# Mutating an antibody Fv against a Microviridae nonstructural protein

The surface this antibody covers is mostly helical, a mix of hydrophobic and acidic side chains bordered by a short strand. It belongs to a nonstructural protein from Microviridae sp. All structures and binding effects described here are computed predictions, not laboratory results.

Target sequence: MKLTIFSIYDEKAQAFITPFALPQAGMAMRTFADCCNNPEHAFGKHPHDYTLFQIGEFDDETAAITPTKKPLGNGVEFVALELADKQEQLEMTAALDEQEEKTDDVTGTAFPANA

Starting antibody: VH: QVQLQQSDAELVKPGASVKISCKASGYNLTFLFIHWAKQKPEQGLEWIGYINLKKGITKYNEKFKGKATLTADKSSSTAYMQLNSLTSEDSAVYFCKRRAYLHWGQGTTLTVSS VL: DIQMTQSPASLSVSVGETVTITCRASENINGDFAWYQQKQGKSPQLLVYAASKLLDGVPSRFSGSGSGTQYSLKINSLQSEDFGSYYCQHRDYLFLTFGGGTRLEIK

Computed backbone of the complex, before any changes:
């Protein structure tokens, strides 16, 4: 099985933290996003100082490590992402409310299939 | 609600560059990500990348690094995509879209012809 | 990076039939997953979001399902207005991934 190796660059320390491995990048991004959006976490206090990187792959059968250096995102991008997703939820709720005010026996309000 | 208006269709020669615009209008533009996608005729959609309109931070699909350059003009709420060194493989409809699932730009047809 | 394989690439069917379109991810993904319908010359239009939630106004003959690596869009009792192209999309945090599309044609 191959695991993906990650680290976080700390701009103030000018260093990467101790690497960690997970099965996929989505798991690393979830944890990093949670930290960046938590005001009690160091990343949440200064999200611009922290950047998540994918730095390699690890084969647990052979111990082979394949290096890479791919930025996945800075903390401010994940803060902005959460805010964009909250805005989307409000917009979807507003669209639902508008549709409930109309009656249409054929289709719901504003079905966009032929637009 | 945020709406996206793209620039008009372009006809260009191979080797040229083109800059396609996507103007955002509406309320609450602070958290707006503008994504770009390519659609060749009778083919699927390819994600090119995004720009965060307020922060100017970009992210690219590796396939499009060097081909596409994403920029923004914060004062006019307009995102731009420049495509360089055009070939016939770049002929496509290009969409801008929000990160939100709703609302795409209307598309900009690019034709690269000799 | 996550790859999405959408199948079939095209399908020729009659009105009243039931169709299923599938997207497979190269690895397990979360349910931040959508389906779009696109008419020729138009922008894609949202049908399903969050893998299984139907956008208000979309007919109930459309349904989405799936988890992990496999996601499906089902159209029961197909209508003449349902012909066109269909695309899946996944949002992997900052990254978007699209399926290759399915062209649904009238037989």

Numbering is sequential along each chain. Antibody residues carry HC (heavy chain) or LC (light chain), and unprefixed residues belong to the target. In the starting model, HC CDR-H2 meets target E77, CDR-H3 lies along D85 to M92, and LC CDR-L3 covers M29, L72, F78 and L81. Each candidate is made from the running best and compared with it.

## HC R99->N, HC A100->K and HC L102->P

In CDR-H3, HC R99 lies against target L81 and forms a salt bridge with D85, HC A100 touches E88, and HC L102 touches M92.

Predicted affinity increases, and this candidate becomes the running best. The pose shifts: HC N99 and HC P102 make little contact, while HC K100 rests on D85 and hydrogen-bonds to E88 through the backbone. LC R91 switches its salt bridge from E88 to D85. The loop may fit this acidic helix better, though no single mutation can be credited.

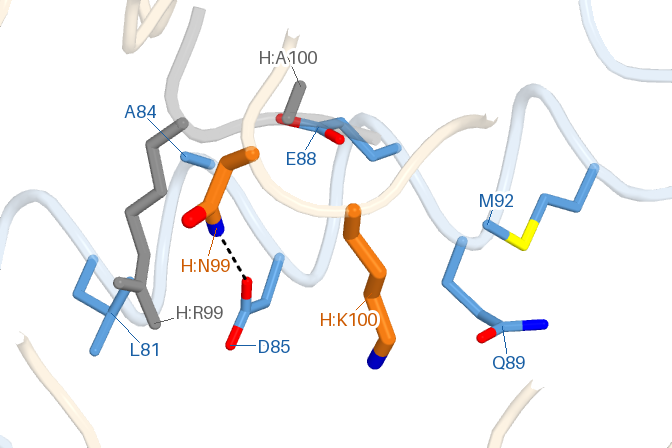
HC R99->N and HC A100->K near target L81, D85 and E88, with old side chains gray, new ones orange and target residues blue. Here and below, any dashes link polar atoms that lie close in one sampled model; the text counts only contacts that most of the models share.

## HC Y50->V, LC R91->K and LC L94->V

HC Y50 in CDR-H2 hydrogen-bonds to target E77. In CDR-L3, LC R91 pairs with D85, and LC L94 sits against E77, F78 and L81.

Predicted binding is sharply reduced, and no reliable pose emerges. Valine cannot supply the tyrosine's hydrogen bond, and lysine keeps arginine's charge but changes its geometry. Either could contribute.

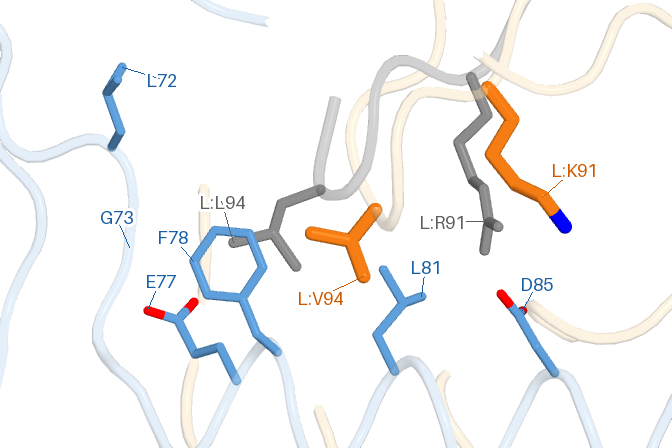
LC L94->V and LC R91->K near target E77, F78, L81 and D85.

## HC N28->H, HC F31->Y and LC Y93->L

In CDR-H1, HC N28 hydrogen-bonds to target Q87, and HC F31 touches L83, A84 and Q87. LC Y93 in CDR-L3 nestles among M29, R30, A33, F78 and L81.

The candidate is predicted to bind far worse, with its placement uncertain. One possibility is that leucine cannot fill the space where the tyrosine ring spans two target helices.

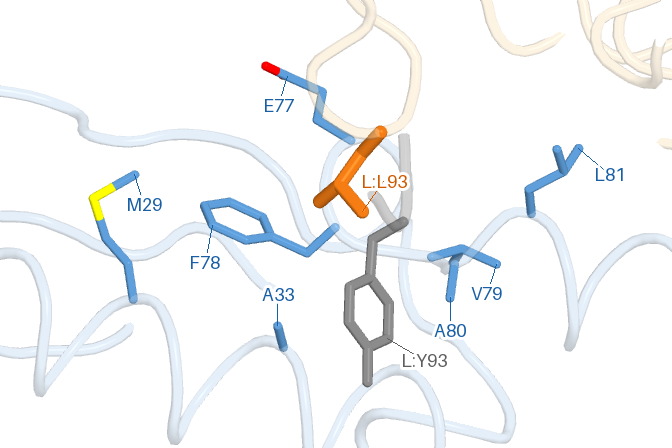
LC Y93->L near target M29, A33, F78 and L81.

## HC Y50->F, LC L94->V and LC F95->S

HC Y50 offers its hydroxyl to target E77, LC L94 contacts E77, F78 and L81, and LC F95 covers M29 and L72.

The result is a large predicted loss, without a dependable model of the complex. Phenylalanine lacks the hydroxyl, and serine gives up a hydrophobic ring, so both polar and nonpolar contacts may suffer.

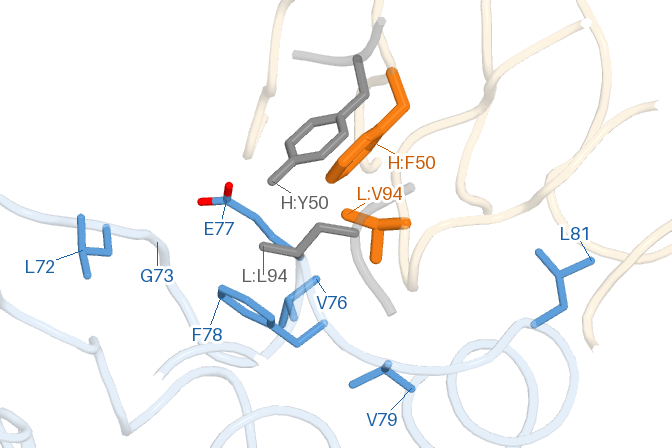
LC L94->V and HC Y50->F near target E77, F78 and L81.

## HC N28->D, HC R98->Y and LC E27->D

HC N28 hydrogen-bonds to target Q87. HC R98 in CDR-H3 touches E88 and forms a salt bridge with E91, while LC E27 in CDR-L1 rests on Q24.

Predicted affinity decreases steeply, and the pose is unresolved. Removing a positive charge and adding a negative one probably suits this acidic helix poorly.

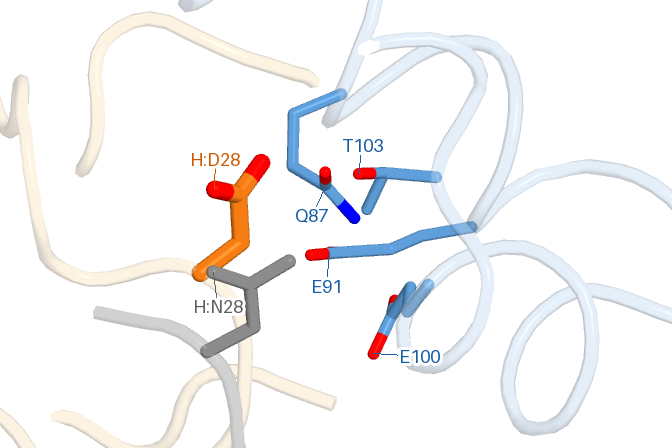
HC N28->D near target Q87 and E91.

## HC I57->F and LC L94->P

HC I57 in CDR-H2 lies against target V76 and E77, and LC L94 against E77, F78 and L81.

Predicted binding is essentially unchanged, so the running best stays. In a shifted pose, HC F57 keeps the same partners and LC P94 touches M29 instead. HC E62 takes over the K70 salt bridge from LC D1, and LC F95 leaves L72. Gains and losses appear to cancel, suggesting that leucine is not indispensable at LC 94.

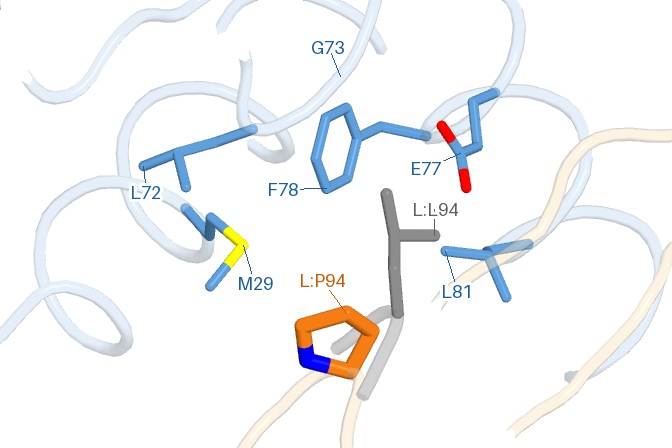
LC L94->P near target M29, E77, F78 and L81.

## HC Y101->L and LC Y93->E

HC Y101 in CDR-H3 contacts target E88, E91 and M92, with a backbone hydrogen bond to E88. LC Y93 occupies the patch formed by M29, R30, A33, F78 and L81.

The pair is predicted to be severely damaging, and no convincing pose is found. Despite nearby R30, the patch is mostly hydrophobic, so burying a glutamate there is likely costly.

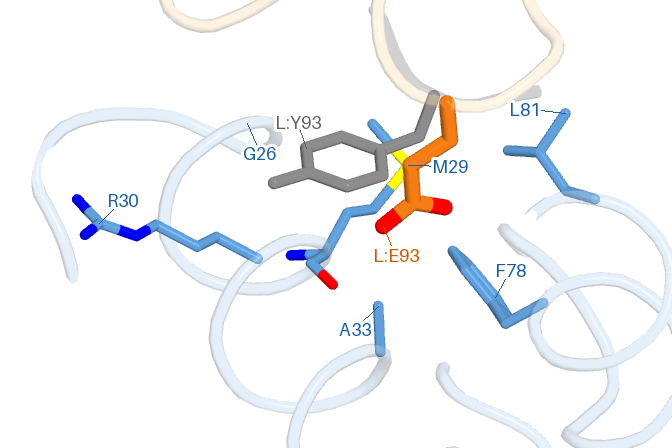
LC Y93->E near target M29, R30, A33, F78 and L81.

## HC R98->S, LC R91->Q and LC Y93->W

HC R98 pairs with target E91 and LC R91 with D85, while LC Y93 sits between M29 and L81 and their neighbors.

Predicted binding is greatly reduced, leaving the placement in doubt. Neutral side chains cannot make either salt bridge. Tryptophan might also crowd the tyrosine's site, but these effects cannot be separated.

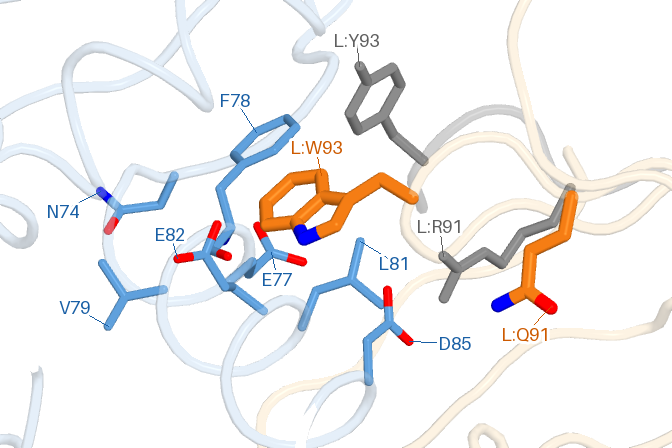
LC Y93->W and LC R91->Q near target F78, L81 and D85.

## LC L94->A and LC F95->I

These CDR-L3 neighbors cover adjoining surfaces: LC L94 touches target E77, F78 and L81, and LC F95 touches M29 and L72.

This candidate is predicted to bind much worse and has no trustworthy pose. Both replacements are nonpolar, so hydrophobicity alone seems insufficient. Since proline was tolerated at LC 94, loop shape or the lost ring at LC 95 may matter more than the leucine's bulk.

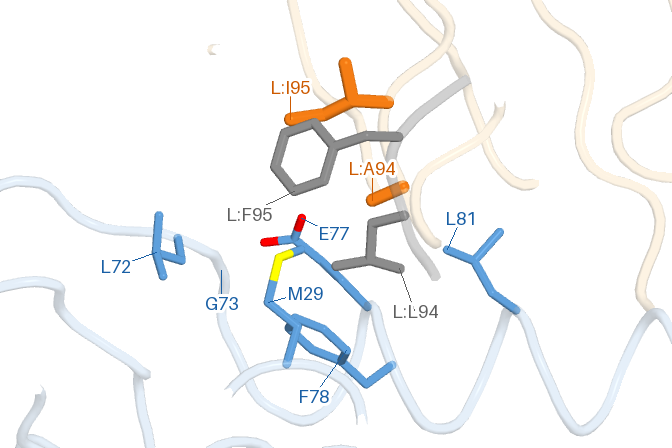
LC L94->A and LC F95->I near target M29, L72, F78 and L81.

## HC N52->L and HC K55->Y

Both positions lie in CDR-H2. HC N52 only grazes target A80, and HC K55 has no consistent target contact.

The pair brings a predicted gain and becomes the running best. HC L52 now rests on E77 and A80, and HC Y55 on V76. HC F31 also reaches A80, while HC Y101 leaves E91. The likely benefit is that underused polar side chains give way to ones that cover exposed nonpolar surface.

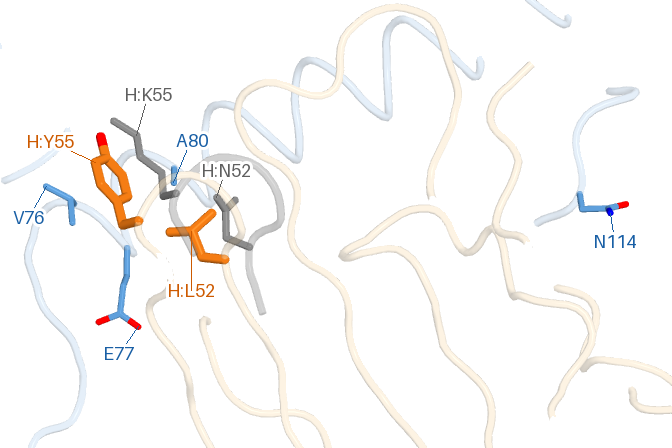
HC N52->L and HC K55->Y near target V76, E77 and A80.

## HC K100->P, LC D92->E and LC Y93->G

HC K100 touches target D85 and makes a backbone hydrogen bond with E88. In CDR-L3, LC D92 brushes G26 and M29, and LC Y93 fills the patch beside F78 and L81.

Predicted affinity decreases greatly, with no credible pose. Glycine would leave that patch empty, and proline removes both a positive charge and the backbone NH, so there are several plausible causes.

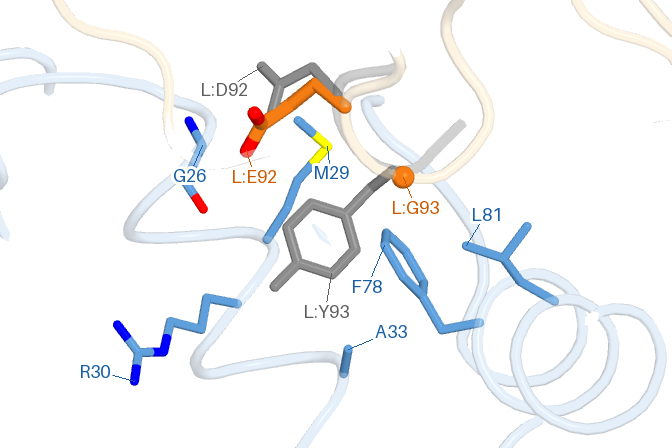
LC Y93->G and LC D92->E near target G26, M29, F78 and L81.

## HC Y55->F, HC I57->H and HC Y101->L

HC Y55 touches target V76, and HC I57 touches E77. HC Y101 lies against E88, Q89 and M92, hydrogen-bonding to Q89 and, through the backbone, to E88.

The mutations are predicted to be tolerated, with no gain, and are not kept. HC F55 still covers V76, HC H57 touches N74 and E77, and HC L101 loses Q89 but keeps the backbone bond and M92. Neither tyrosine hydroxyl seems essential. This also points to LC Y93->E as the likelier cause of the earlier loss involving HC Y101->L.

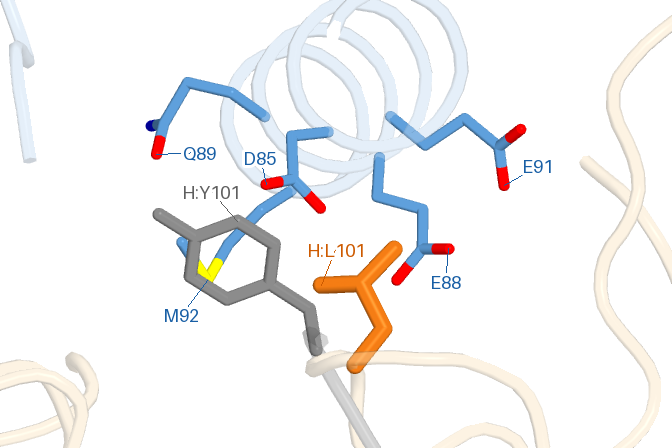
HC Y101->L near target E88, Q89 and M92.

## HC N28->Q and HC F31->L

HC N28 rests on target Q87, and HC F31 on A80, L83 and A84.

Predicted affinity stays about level, and the running best is retained. HC Q28 still reaches Q87, while HC L31 holds only L83. Shedding the other contacts at no evident cost suggests that this ring contributes little.

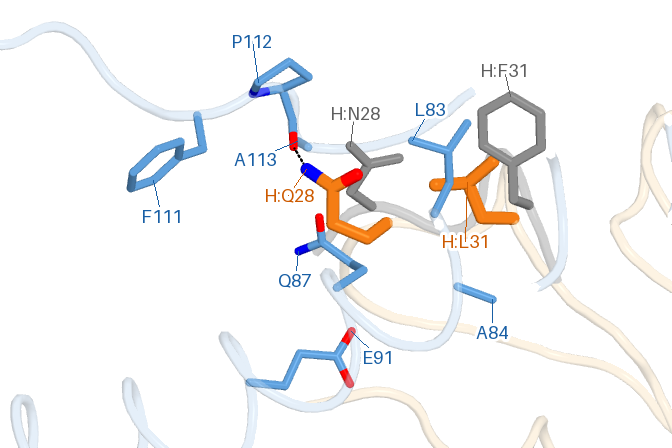
HC N28->Q and HC F31->L near target L83, A84 and Q87.

## HC F31->D, HC L32->S and HC I34->M

Within CDR-H1, HC F31 contacts target A80, L83 and A84. HC L32 and HC I34 have no lasting contact with the target.

Predicted binding is improved, making this the running best. HC D31 only skims A84, and HC S32 and HC M34 remain out of contact. Elsewhere, HC K100 gains a salt bridge with D85, while HC N28 leaves Q87 and HC R98 leaves E88. The mutated residues' own contacts do not explain the gain, which may reflect an indirect change in loop positioning.

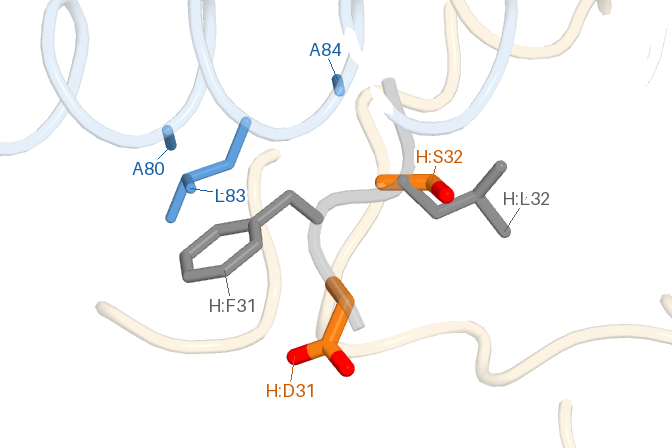
HC F31->D and HC L32->S near target A80, L83 and A84.

## HC Y55->Q, HC I57->Q and HC R98->F

HC Y55 covers target V76, HC I57 touches E77, and HC R98 forms a salt bridge with E91.

A large predicted loss follows, and the complex cannot be modelled reliably. Glutamines offer less nonpolar surface, and phenylalanine cannot pair with E91. Every candidate replacing HC R98 fares this way, which suggests its charge matters, although none changes it alone.

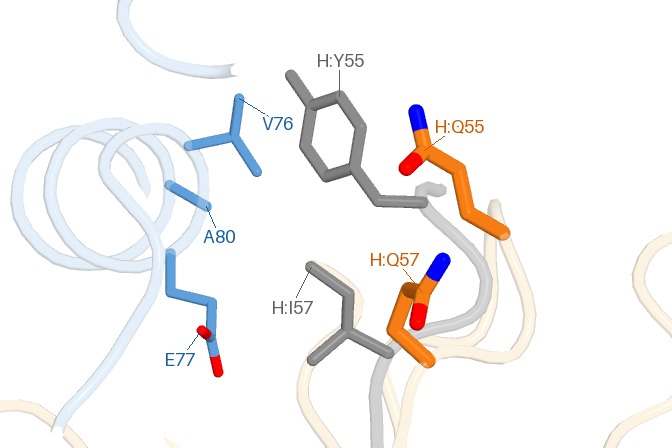
HC Y55->Q and HC I57->Q near target V76, E77 and A80.

## HC Y55->W and LC Y49->F

HC Y55 lies on target V76, and the framework residue LC Y49 lies on M92.

Predicted binding is about the same, so neither mutation is carried forward. Both new rings keep their partners. These sites appear to accept aromatic side chains without depending on a hydroxyl.

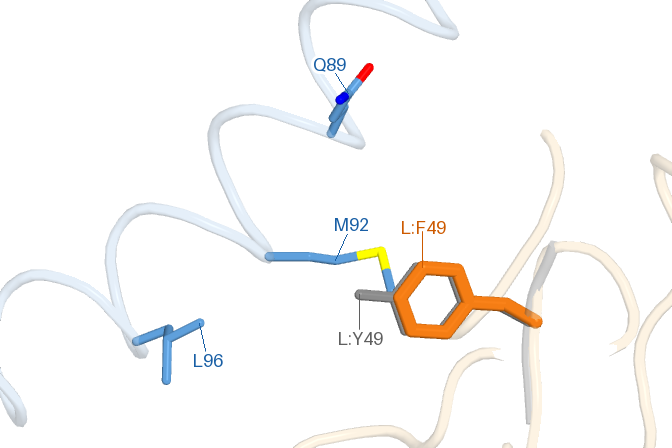
LC Y49->F near target Q89, M92 and L96.

## HC K100->S, LC D92->E and LC L94->I

HC K100 has a salt bridge with target D85 and a backbone hydrogen bond with E88. LC D92 lightly touches G26 and M29, and LC L94 contacts E77, F78 and L81.

The candidate is predicted to bind worse and is set aside. LC I94 keeps the leucine's partners, and LC E92 adds packing and a hydrogen bond to the G26 backbone. HC S100 retains the E88 bond but loses the salt bridge, which may outweigh those additions.

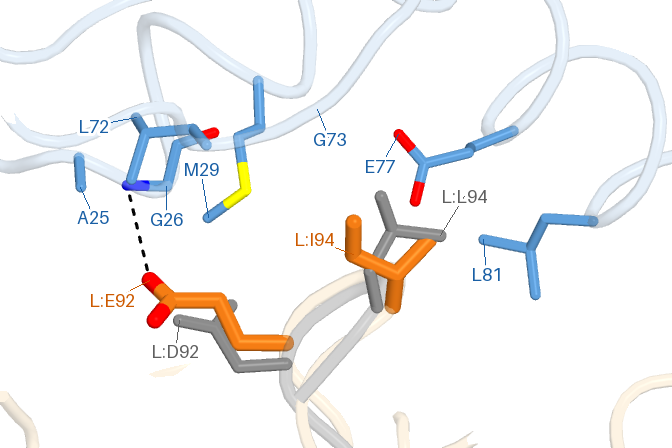
LC L94->I and LC D92->E near target G26, M29, E77 and L81.

## HC F33->H and HC I57->V

HC F33 in CDR-H1 sits on target A80, L81 and A84, and HC I57 touches E77.

Together they are predicted to be strongly damaging. The pose shifts, with HC H33 hydrogen-bonding to the E77 backbone but leaving A84, and HC V57 still touching E77. The HC K100 salt bridge disappears, as do the contacts of LC L94 with L81 and LC F95 with L72. A more polar ring on this hydrophobic face may unsettle the wider interface.

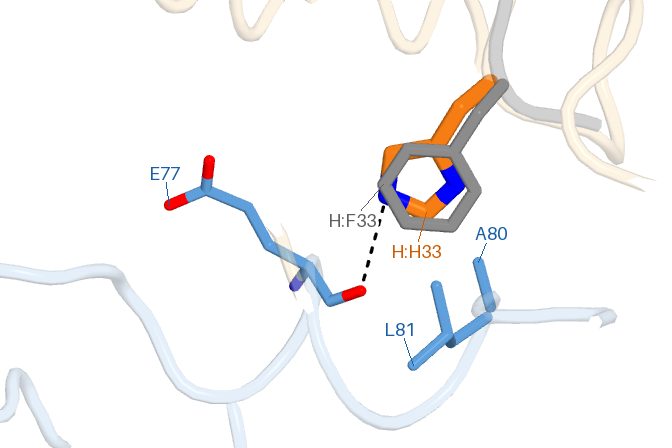
HC F33->H near target E77, A80 and L81.

## The resulting design

The overall best carries HC F31->D, HC L32->S, HC I34->M, HC N52->L, HC K55->Y, HC R99->N, HC A100->K and HC L102->P, with the light chain unchanged. It is predicted to bind far better than the starting antibody, and its interface is modelled with confidence.

Final sequence: VH: QVQLQQSDAELVKPGASVKISCKASGYNLTDSFMHWAKQKPEQGLEWIGYILLKYGITKYNEKFKGKATLTADKSSSTAYMQLNSLTSEDSAVYFCKRNKYPHWGQGTTLTVSS VL: DIQMTQSPASLSVSVGETVTITCRASENINGDFAWYQQKQGKSPQLLVYAASKLLDGVPSRFSGSGSGTQYSLKINSLQSEDFGSYYCQHRDYLFLTFGGGTRLEIK

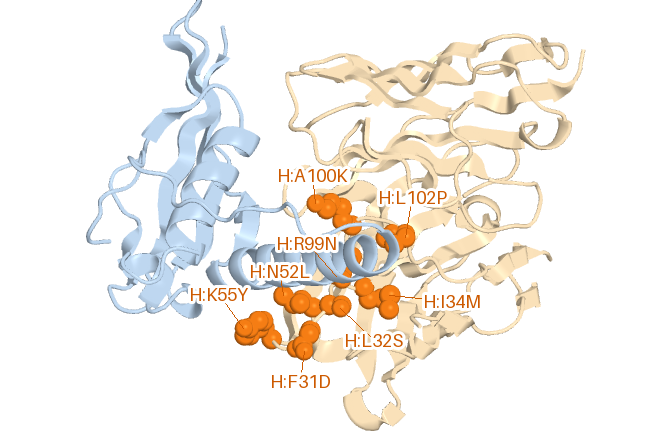
The whole final complex, with the target pale blue, the antibody pale orange and side chains that differ from the start as orange spheres.

## What this target wants from a binder

The predictions favor hydrophobic cover around target L81 and charge pairing along the same helix. Because mutations come in groups, each position's role remains an inference.

The favored core has aromatic rings at HC F33 against A80, L81 and A84, at LC Y93 between M29 and L81, and at LC F95 against M29 and L72. LC L94 completes it, though proline is tolerated in a shifted pose. At the edge, the predictions favor leucine at HC 52 over A80 together with an aromatic at HC 55 over V76.

The target's acids are best met by positive side chains: HC R98 at E91, HC K100 and LC R91 at D85, and HC K59 at E77, which also takes a hydrogen bond from HC Y50. HC 31, HC 57 and HC 101 allow some variety.

The predictions argue against replacing LC Y93 or the other core rings, removing the HC Y50 hydroxyl, or giving up the salt bridges, even in exchange for a new hydrogen bond.